Nanobody replacements against an HxlR-type helix-turn-helix protein

The binder covers a mixed surface on its target, an HTH hxlR-type domain-containing protein from Bacillota. One part is a pair of strands and the valine-rich loop between them. Beside it, helices present aromatic, polar and charged side chains. Structures and outcomes here are all computed, with each effect judged from a modelled interface and nothing measured in the lab.

Target sequence: MNEQTGGDENGKENAGASICEVLQILGAKWALLVLEGLLKGPQRFNQLQRNLAIVKTQSLTDTLRHLEKNGLVHREVFVTVPVTVEYSLTDKGKEFQIALMEMEKWVQKWGNPPAAESAI

Starting nanobody: QVQLQESGGGLVQAGESLRLSCAASGGTSSIQLMGWFRQAPGKEREFVASILVKNGKTYAMDFVKGRFTISRDNSKNTLYLQMNSLKPEDTAVYYCAALTAERYSDDEDDLFYWGQGTQVTVSS

Structure prediction before any mutation:
Amino acid sequence: MNEQTGGDENGKENAGASICEVLQILGAKWALLVLEGLLKGPQRFNQLQRNLAIVKTQSLTDTLRHLEKNGLVHREVFVTVPVTVEYSLTDKGKEFQIALMEMEKWVQKWGNPPAAESAI
Amino acid sequence: QVQLQESGGGLVQAGESLRLSCAASGGTSSIQLMGWFRQAPGKEREFVASILVKNGKTYAMDFVKGRFTISRDNSKNTLYLQMNSLKPEDTAVYYCAALTAERYSDDEDDLFYWGQGTQVTVSS
């Protein structure tokens, strides 16, 4: 009976407001790059920093904190030598993979392709 | 915001035991891991042992395995290091360290909050 309630959020007619809310949650382009960087699995801070060399250290810190606060990134501490802290995608963050693939399809159709290896 | 205070250091003879304590205060609910490090004169600080708060899993370096035991009293937010069969090479300043949820780094100095240290001296 109440299936209409669920569809309203997914079929949003005021897409401008919904996009602003998404941008507030996901932040700047660094959020998208960090999420993409974590698609290949858990990474330590310096591994991620090396893979995202364009992102300055403080920007990476702020982005990871933001993504963790919004439930897209999980931070895990391991008793290793040295102590290891790893960052990975939550289920919510992994489902963003579908949206990222759709954005890439859109760019392939409408955009001028950048150099393929420059994104990270 | 997390504050750490070590105690229990002192002078002992080789083969004796000593128990270090570290009381944690401030923001203690955010602590995810606690550990002990040591720094001997003229040497770099080195990791000794750690304990994960959520499940109590521990790790200790091979040079202290079987001699040192790390433990934690959750109700008192106190970390312990039981040091048995002490050797002169264990002489160092021992530091308590705590890793909290808000720290995003691989660098030990930025990852941990540190105590001021307690001196352990083992004479022959």
């Amino acid at each position: 009976m109440n299936e209409q309630t669920g569809g309203d959020e997914n079929g949003k007619e005021n897409a401008g407001a919904s996009i602003c809310e998404v941008l507030q949650i996901l932040g700047a382009k660094w959020a998208l790059l960090v999420l993409e960087g974590l698609l290949k699995g858990p990474q330590r801070f310096n591994q991620l920093q090396r893979n995202l060399a364009i992102v300055k250290t403080q920007s990476l810190t702020d982005t990871l904190r933001h993504l963790e606060k919004n439930g897209l990134v999980h931070r895990e501490v391991f008793v290793t030598v040295p102590v290891t802290v790893e960052y990975s995608l939550t289920d919510k963050g992994k489902e963003f993979q579908i949206a990222l693939m759709e954005m890439e399809k859109w760019v392939q159709k409408w955009g001028n392709p950048p150099a393929a290896e420059s994104a990270i | 915001q997390v504050q750490l205070q070590e105690s229990g250091g002192g002078l002992v003879q080789a083969g004796e035991s000593l128990r270090l304590s570290c009381a944690a205060s401030g923001g203690t609910s955010s602590i995810q891991l606690m550990g002990w490090f040591r720094q001997a004169p003229g040497k770099e600080r080195e990791f000794v042992a750690s304990i994960l708060v959520k499940n109590g899993k521990t790790y200790a370096m091979d040079f202290v395995k079987g001699r040192f035991t790390i433990s934690r009293d959750n109700s008192k937010n106190t970390l312990y290091l039981q040091m048995n069969s002490l050797k002169p090479e264990d002489t160092a300043v021992y530091y308590c360290a705590a890793l909290t949820a808000e720290r995003y780094s691989d660098d030990e100095d930025d990852l941990f909050y540190w105590g001021q240290g307690t001196q352990v001296t083992v004479s022959s």

Numbering runs sequentially along each chain and follows no antibody scheme. At the start, the nanobody's CDR1, CDR2 and framework residues F47 and M61 cover target V77, V79, V81 and V83. CDR3 reaches the helices and makes backbone hydrogen bonds to target R65 and R75. A script chooses the replacements, all in the binder, and each step is compared with the parent, the best design so far.

Step 1 makes Q32E in CDR1, which is expected to enhance affinity greatly. The glutamine hydrogen-bonds to target R75 and rests against target V77. Glutamate keeps the V77 contact, lies along R75 and forms a salt bridge with it. The two side chains are nearly the same shape, so the gain probably comes from placing a negative charge beside the arginine. This variant becomes the parent.

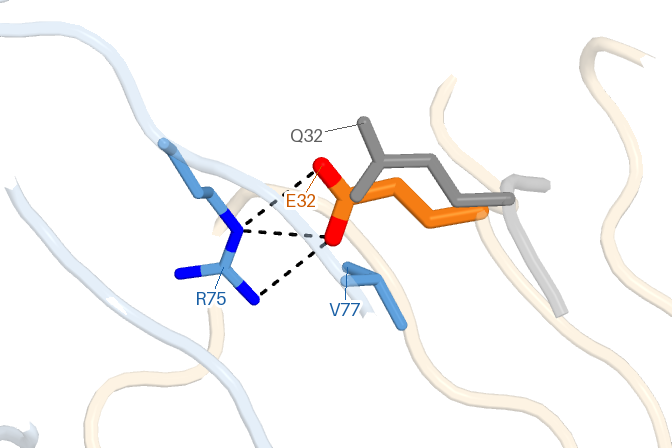
Q32E beside target R75 and V77, with the old side chain in gray, the new one in orange and target residues in blue. In every panel, a dashed line is a polar contact in that particular model; the text goes by what most predictions agree on, which may be fewer bonds.

Step 2 combines K57W in CDR2 with D106S and D107H in CDR3, and the variant is predicted to bind far more weakly. In the parent, K57 touches target V79, D106 pairs with target R44 and hydrogen-bonds to the backbone of target N46, and D107 has no consistent partner. The variant cannot be placed reliably, so its contacts are unknown. It loses two negative charges and gains a bulky ring, but no single replacement can be blamed. The parent stays.

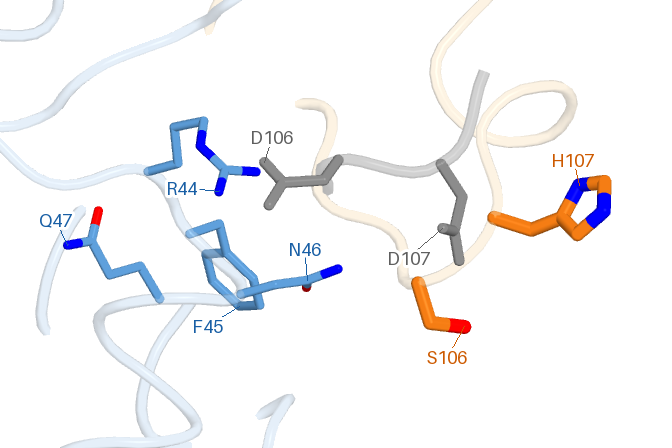
D106S and D107H near target R44, F45, N46 and Q47, with the variant laid onto the parent's pose.

Step 3, D106E alone, is computed to be strongly unfavorable. Glutamate retains the salt bridge to target R44 and the bond to the N46 backbone, and adds packing on R44 and another hydrogen bond to N46. These contacts do not explain the result. Binder Y104 stops packing against target E68, so the longer side chain may shift CDR3 in this parent. The replacement is dropped.

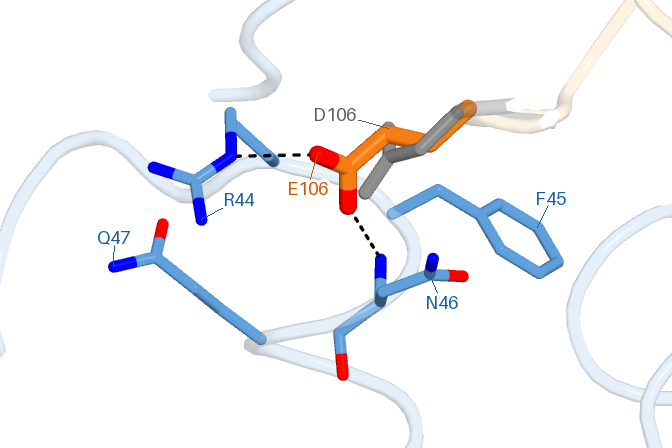
D106E with target R44, F45, N46 and Q47.

In step 4, Y104H in CDR3 is predicted to be very harmful. The tyrosine nestles among target F45, T61, L64, R65, E68 and Y87 and hydrogen-bonds to E68. Histidine keeps F45, T61 and Y87 and makes a hydrogen bond to Y87, but loses L64, R65 and E68. The smaller, more polar ring seems unable to fill the site or reach its acidic partner. Y104 is kept.

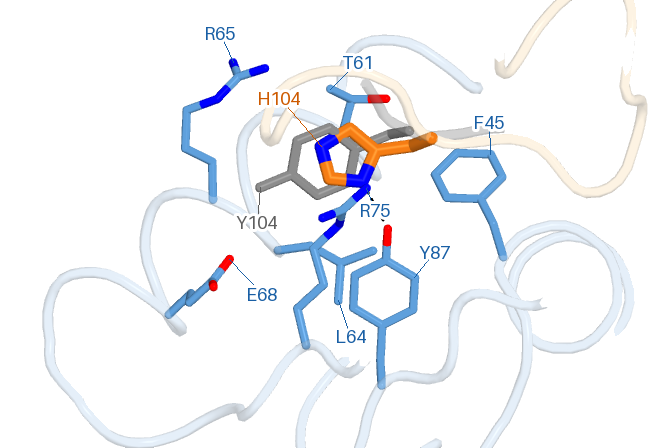
Y104H among target F45, T61, L64, R65, E68, R75 and Y87.

Step 5 brings Y59V to CDR2, and the variant is predicted to bind more tightly. Both side chains contact target V79 and V81, while binder L99 takes over from L33 against target V83. A compact aliphatic group may fit the valine-rich loop more comfortably than a ring, although the unchanged partners leave this uncertain. The new parent carries Q32E and Y59V.

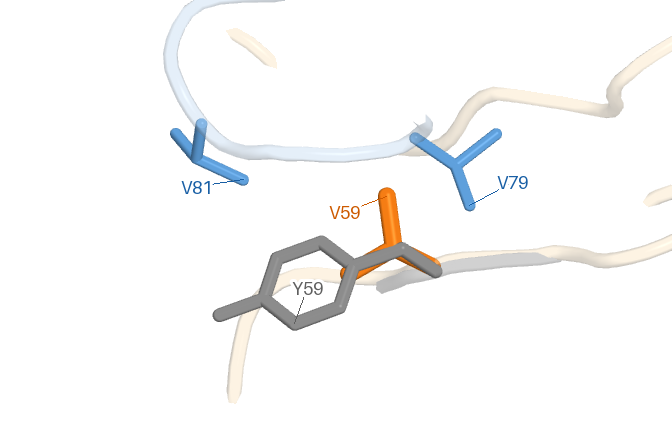
Y59V against target V79 and V81.

Step 6 tries D106V, which is expected to reduce affinity sharply. In this parent the aspartate hydrogen-bonds to the backbone of target F45 and N46. Valine still touches N46, but its side chain cannot accept hydrogen bonds, and binder Y104 also loses its packing with target F45 and E68. Exposed backbone probably needs a polar partner here. The parent is unchanged.

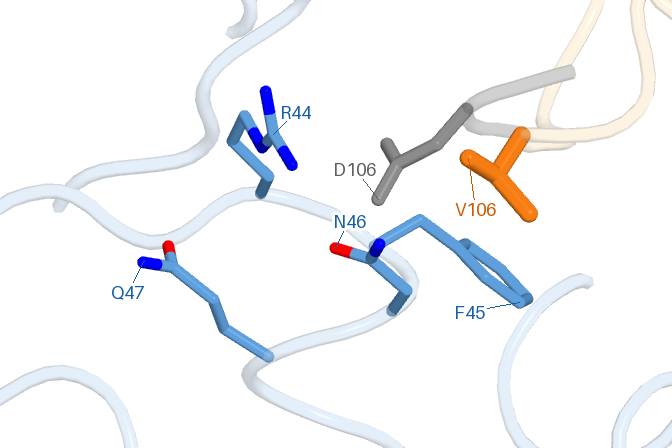
D106V near target R44, F45, N46 and Q47.

Step 7, S105A in CDR3, is computed to be unfavorable. Serine only grazes target F45, and alanine brushes F45, V85 and Y87 just as lightly. Binder D106 gains a salt bridge to target R44, while Y104 and E32 lose packing on target E68 and R75 respectively. The hydroxyl may help shape the loop, as its direct contacts explain little. Serine stays.

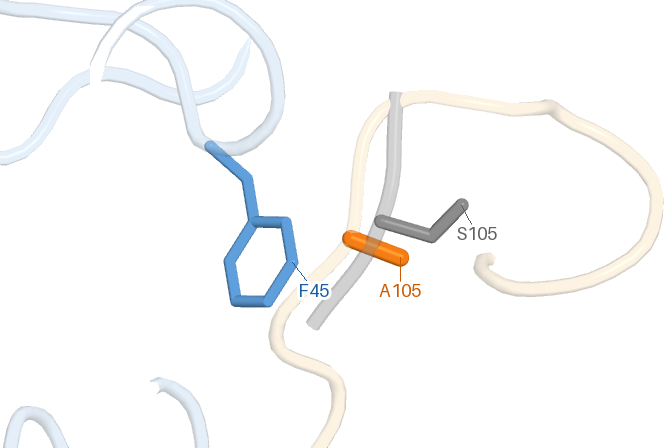
S105A next to target F45.

With L111Y in CDR3, step 8 is predicted to bind much more weakly. Leucine sits against target V85, whereas tyrosine lies against target V83. Binder L99 loses V83, and Y104 loses its packing on target E68. A large, rigid ring may be hard to accommodate here without disturbing the rest of CDR3. It is not carried forward.

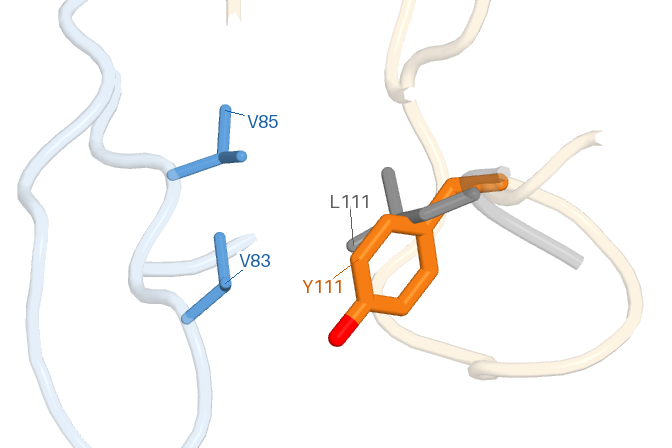
L111Y beside target V83 and V85.

Step 9 introduces A101P in CDR3 and is predicted to be harmful. Either residue makes only glancing contact with target R75, and binder L99 loses target V83. Binder T100, E102 and R103 all bind the target through their backbone, so proline may constrain this stretch in an unsuitable shape. The parent stands.

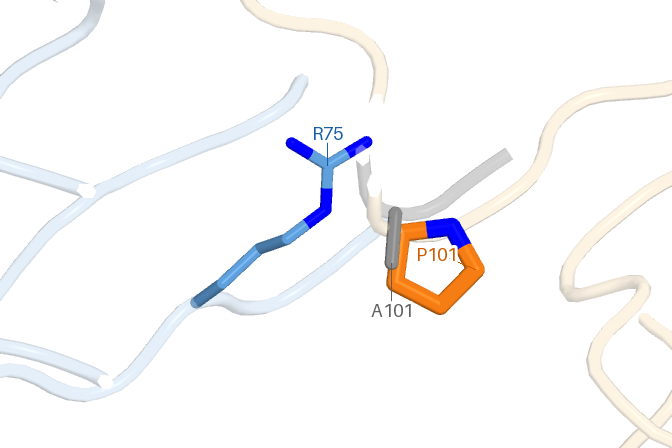
A101P near target R75.

Step 10, D106Y, is computed to be highly unfavorable. Like valine, tyrosine touches target N46 but loses the hydrogen bonds to the F45 and N46 backbone. Its hydroxyl does not substitute for the carboxylate, which suggests that the kind and position of the polar group both matter. The replacement is discarded.

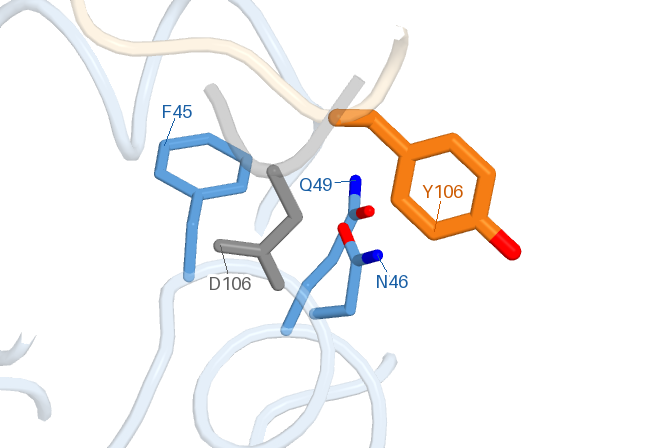
D106Y near target F45, N46 and Q49, with the old binder laid onto the new pose.

In step 11, L111N is expected to reduce affinity greatly. No dependable pose emerges, so the asparagine's contacts cannot be described. Leucine offers a nonpolar surface to target V85, and a polar amide is plausibly a poor match for that neighborhood. The parent keeps its leucine.

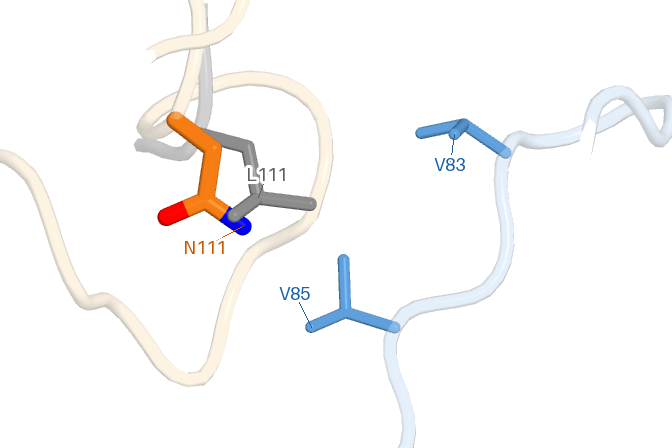
L111N with target V83 and V85.

Step 12 repeats Y104H, now alongside V59, and it is again predicted to be very harmful. Histidine hydrogen-bonds to target R75 as well as Y87, but once more gives up target L64, R65 and E68. The new polar contacts apparently cannot make up for the tyrosine's reach. Y104 remains.

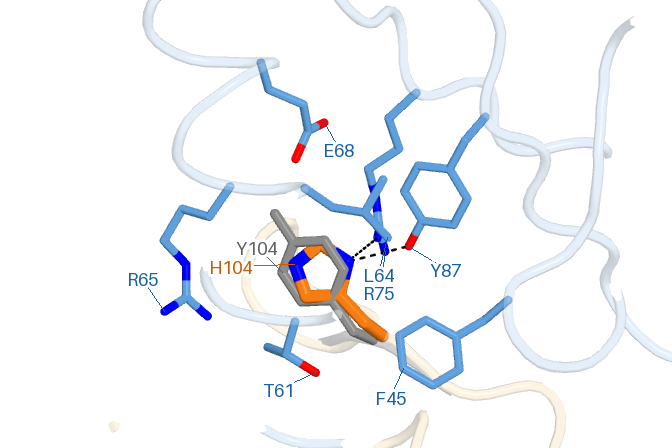
Y104H in the V59 parent, with target F45, T61, L64, R65, E68, R75 and Y87.

Step 13 makes E102W in CDR3, which is expected to reduce affinity. The backbone hydrogen bond to target R65 survives, and tryptophan adds no contact, so the contacts do not account for the loss. Removing a negative charge near an arginine is one possible cause. The glutamate is retained.

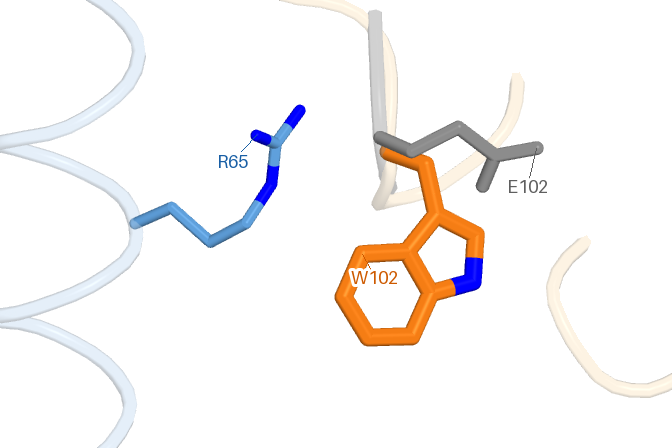
E102W beside target R65.

Step 14, V59W, is predicted to bind far more weakly. Valine touches both target V79 and V81, but tryptophan touches only V79. Binder L99 and Y104 also lose packing on target V83 and E68. With valine ahead of both tyrosine and tryptophan, the position appears to prefer a small hydrophobic side chain. Valine stays.

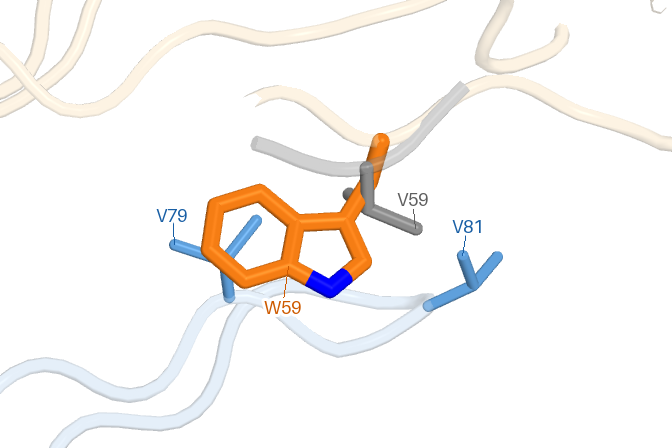
V59W against target V79 and V81.

Step 15 combines A101S, D106E and L111M in CDR3, and together they are expected to enhance affinity. Serine, like alanine, only skims target R75. Glutamate keeps the bonds to the target F45 and N46 backbone, and adds a salt bridge to R44, a hydrogen bond to N46 and packing on R44 and F45. Methionine trades target V85 for V83, as tyrosine does in step 8, so that switch alone cannot explain the earlier loss.

No single replacement can take the credit. D106E is strongly unfavorable in step 3, but here it has different company at positions 59, 101 and 111, and binder Y104 stays packed against target E68. Its effect may depend on those surroundings, or the other replacements may outweigh it. All three enter the parent.

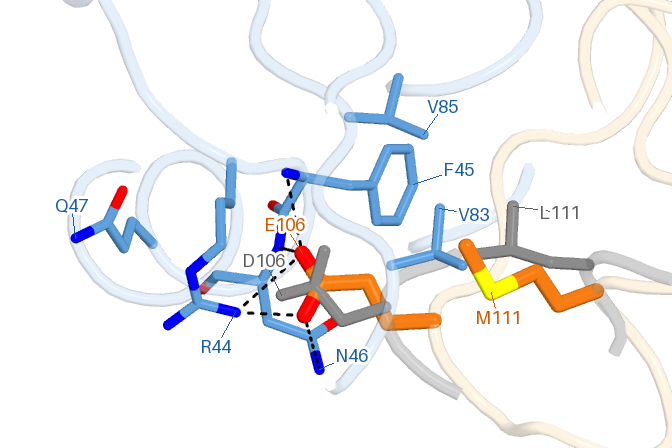
D106E and L111M with target R44, F45, N46, Q47, V83 and V85.

Step 16 combines V59R, E106T and F112L, and is computed to be strongly unfavorable. The variant has no trustworthy pose. It puts a charge where V59 meets target V79 and V81, removes the carboxylate that binds target R44, F45 and N46, and shrinks the CDR3 side chain that covers target V83. Any of these could contribute, and none is adopted.

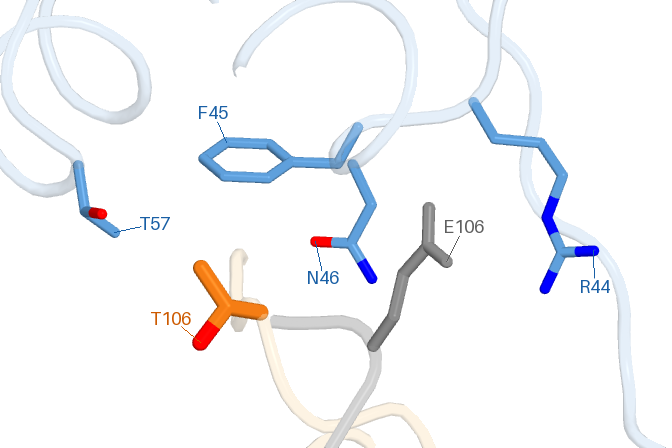
E106T near target R44, F45, N46 and T57.

The best design overall comes from step 15 and carries Q32E, Y59V, A101S, D106E and L111M. It is predicted to bind far more tightly than the starting nanobody, with a confidently modelled interface.

Final sequence: QVQLQESGGGLVQAGESLRLSCAASGGTSSIELMGWFRQAPGKEREFVASILVKNGKTVAMDFVKGRFTISRDNSKNTLYLQMNSLKPEDTAVYYCAALTSERYSEDEDDMFYWGQGTQVTVSS

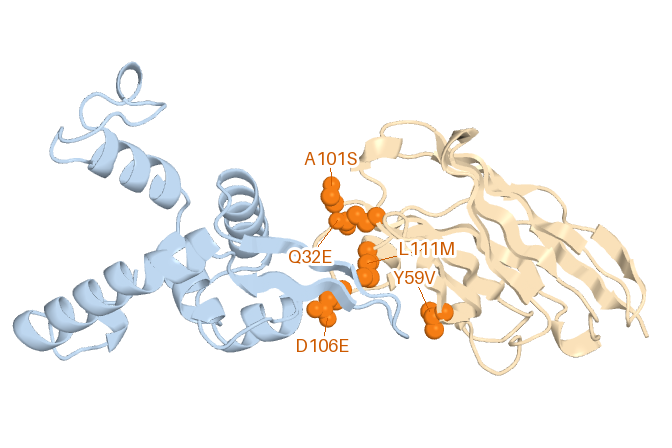
The final complex, with the target in pale blue, the binder in pale orange and side chains that differ from the start as orange spheres.

For this target, the predictions favor glutamate at binder position 32 opposite target R75, and tyrosine at 104 to fill the site around target F45 and L64 and reach E68. They favor a carboxylate at 106 facing target R44, F45 and N46, with the choice of aspartate or glutamate apparently depending on the rest of the binder. Against the target's valines, they favor a compact hydrophobic residue at 59 and a nonaromatic, nonpolar one such as leucine or methionine at 111.

The modelled interface also rests on the CDR3 backbone bonds to target R65 and R75, the salt bridge from binder K54 to target E76, and packing by binder L33, F47, L52, K57, M61, L99 and F112, none of which is varied in isolation. The predictions argue against tryptophan at 59 or 102, proline at 101, histidine at 104, alanine at 105, uncharged residues at 106, and tyrosine or asparagine at 111.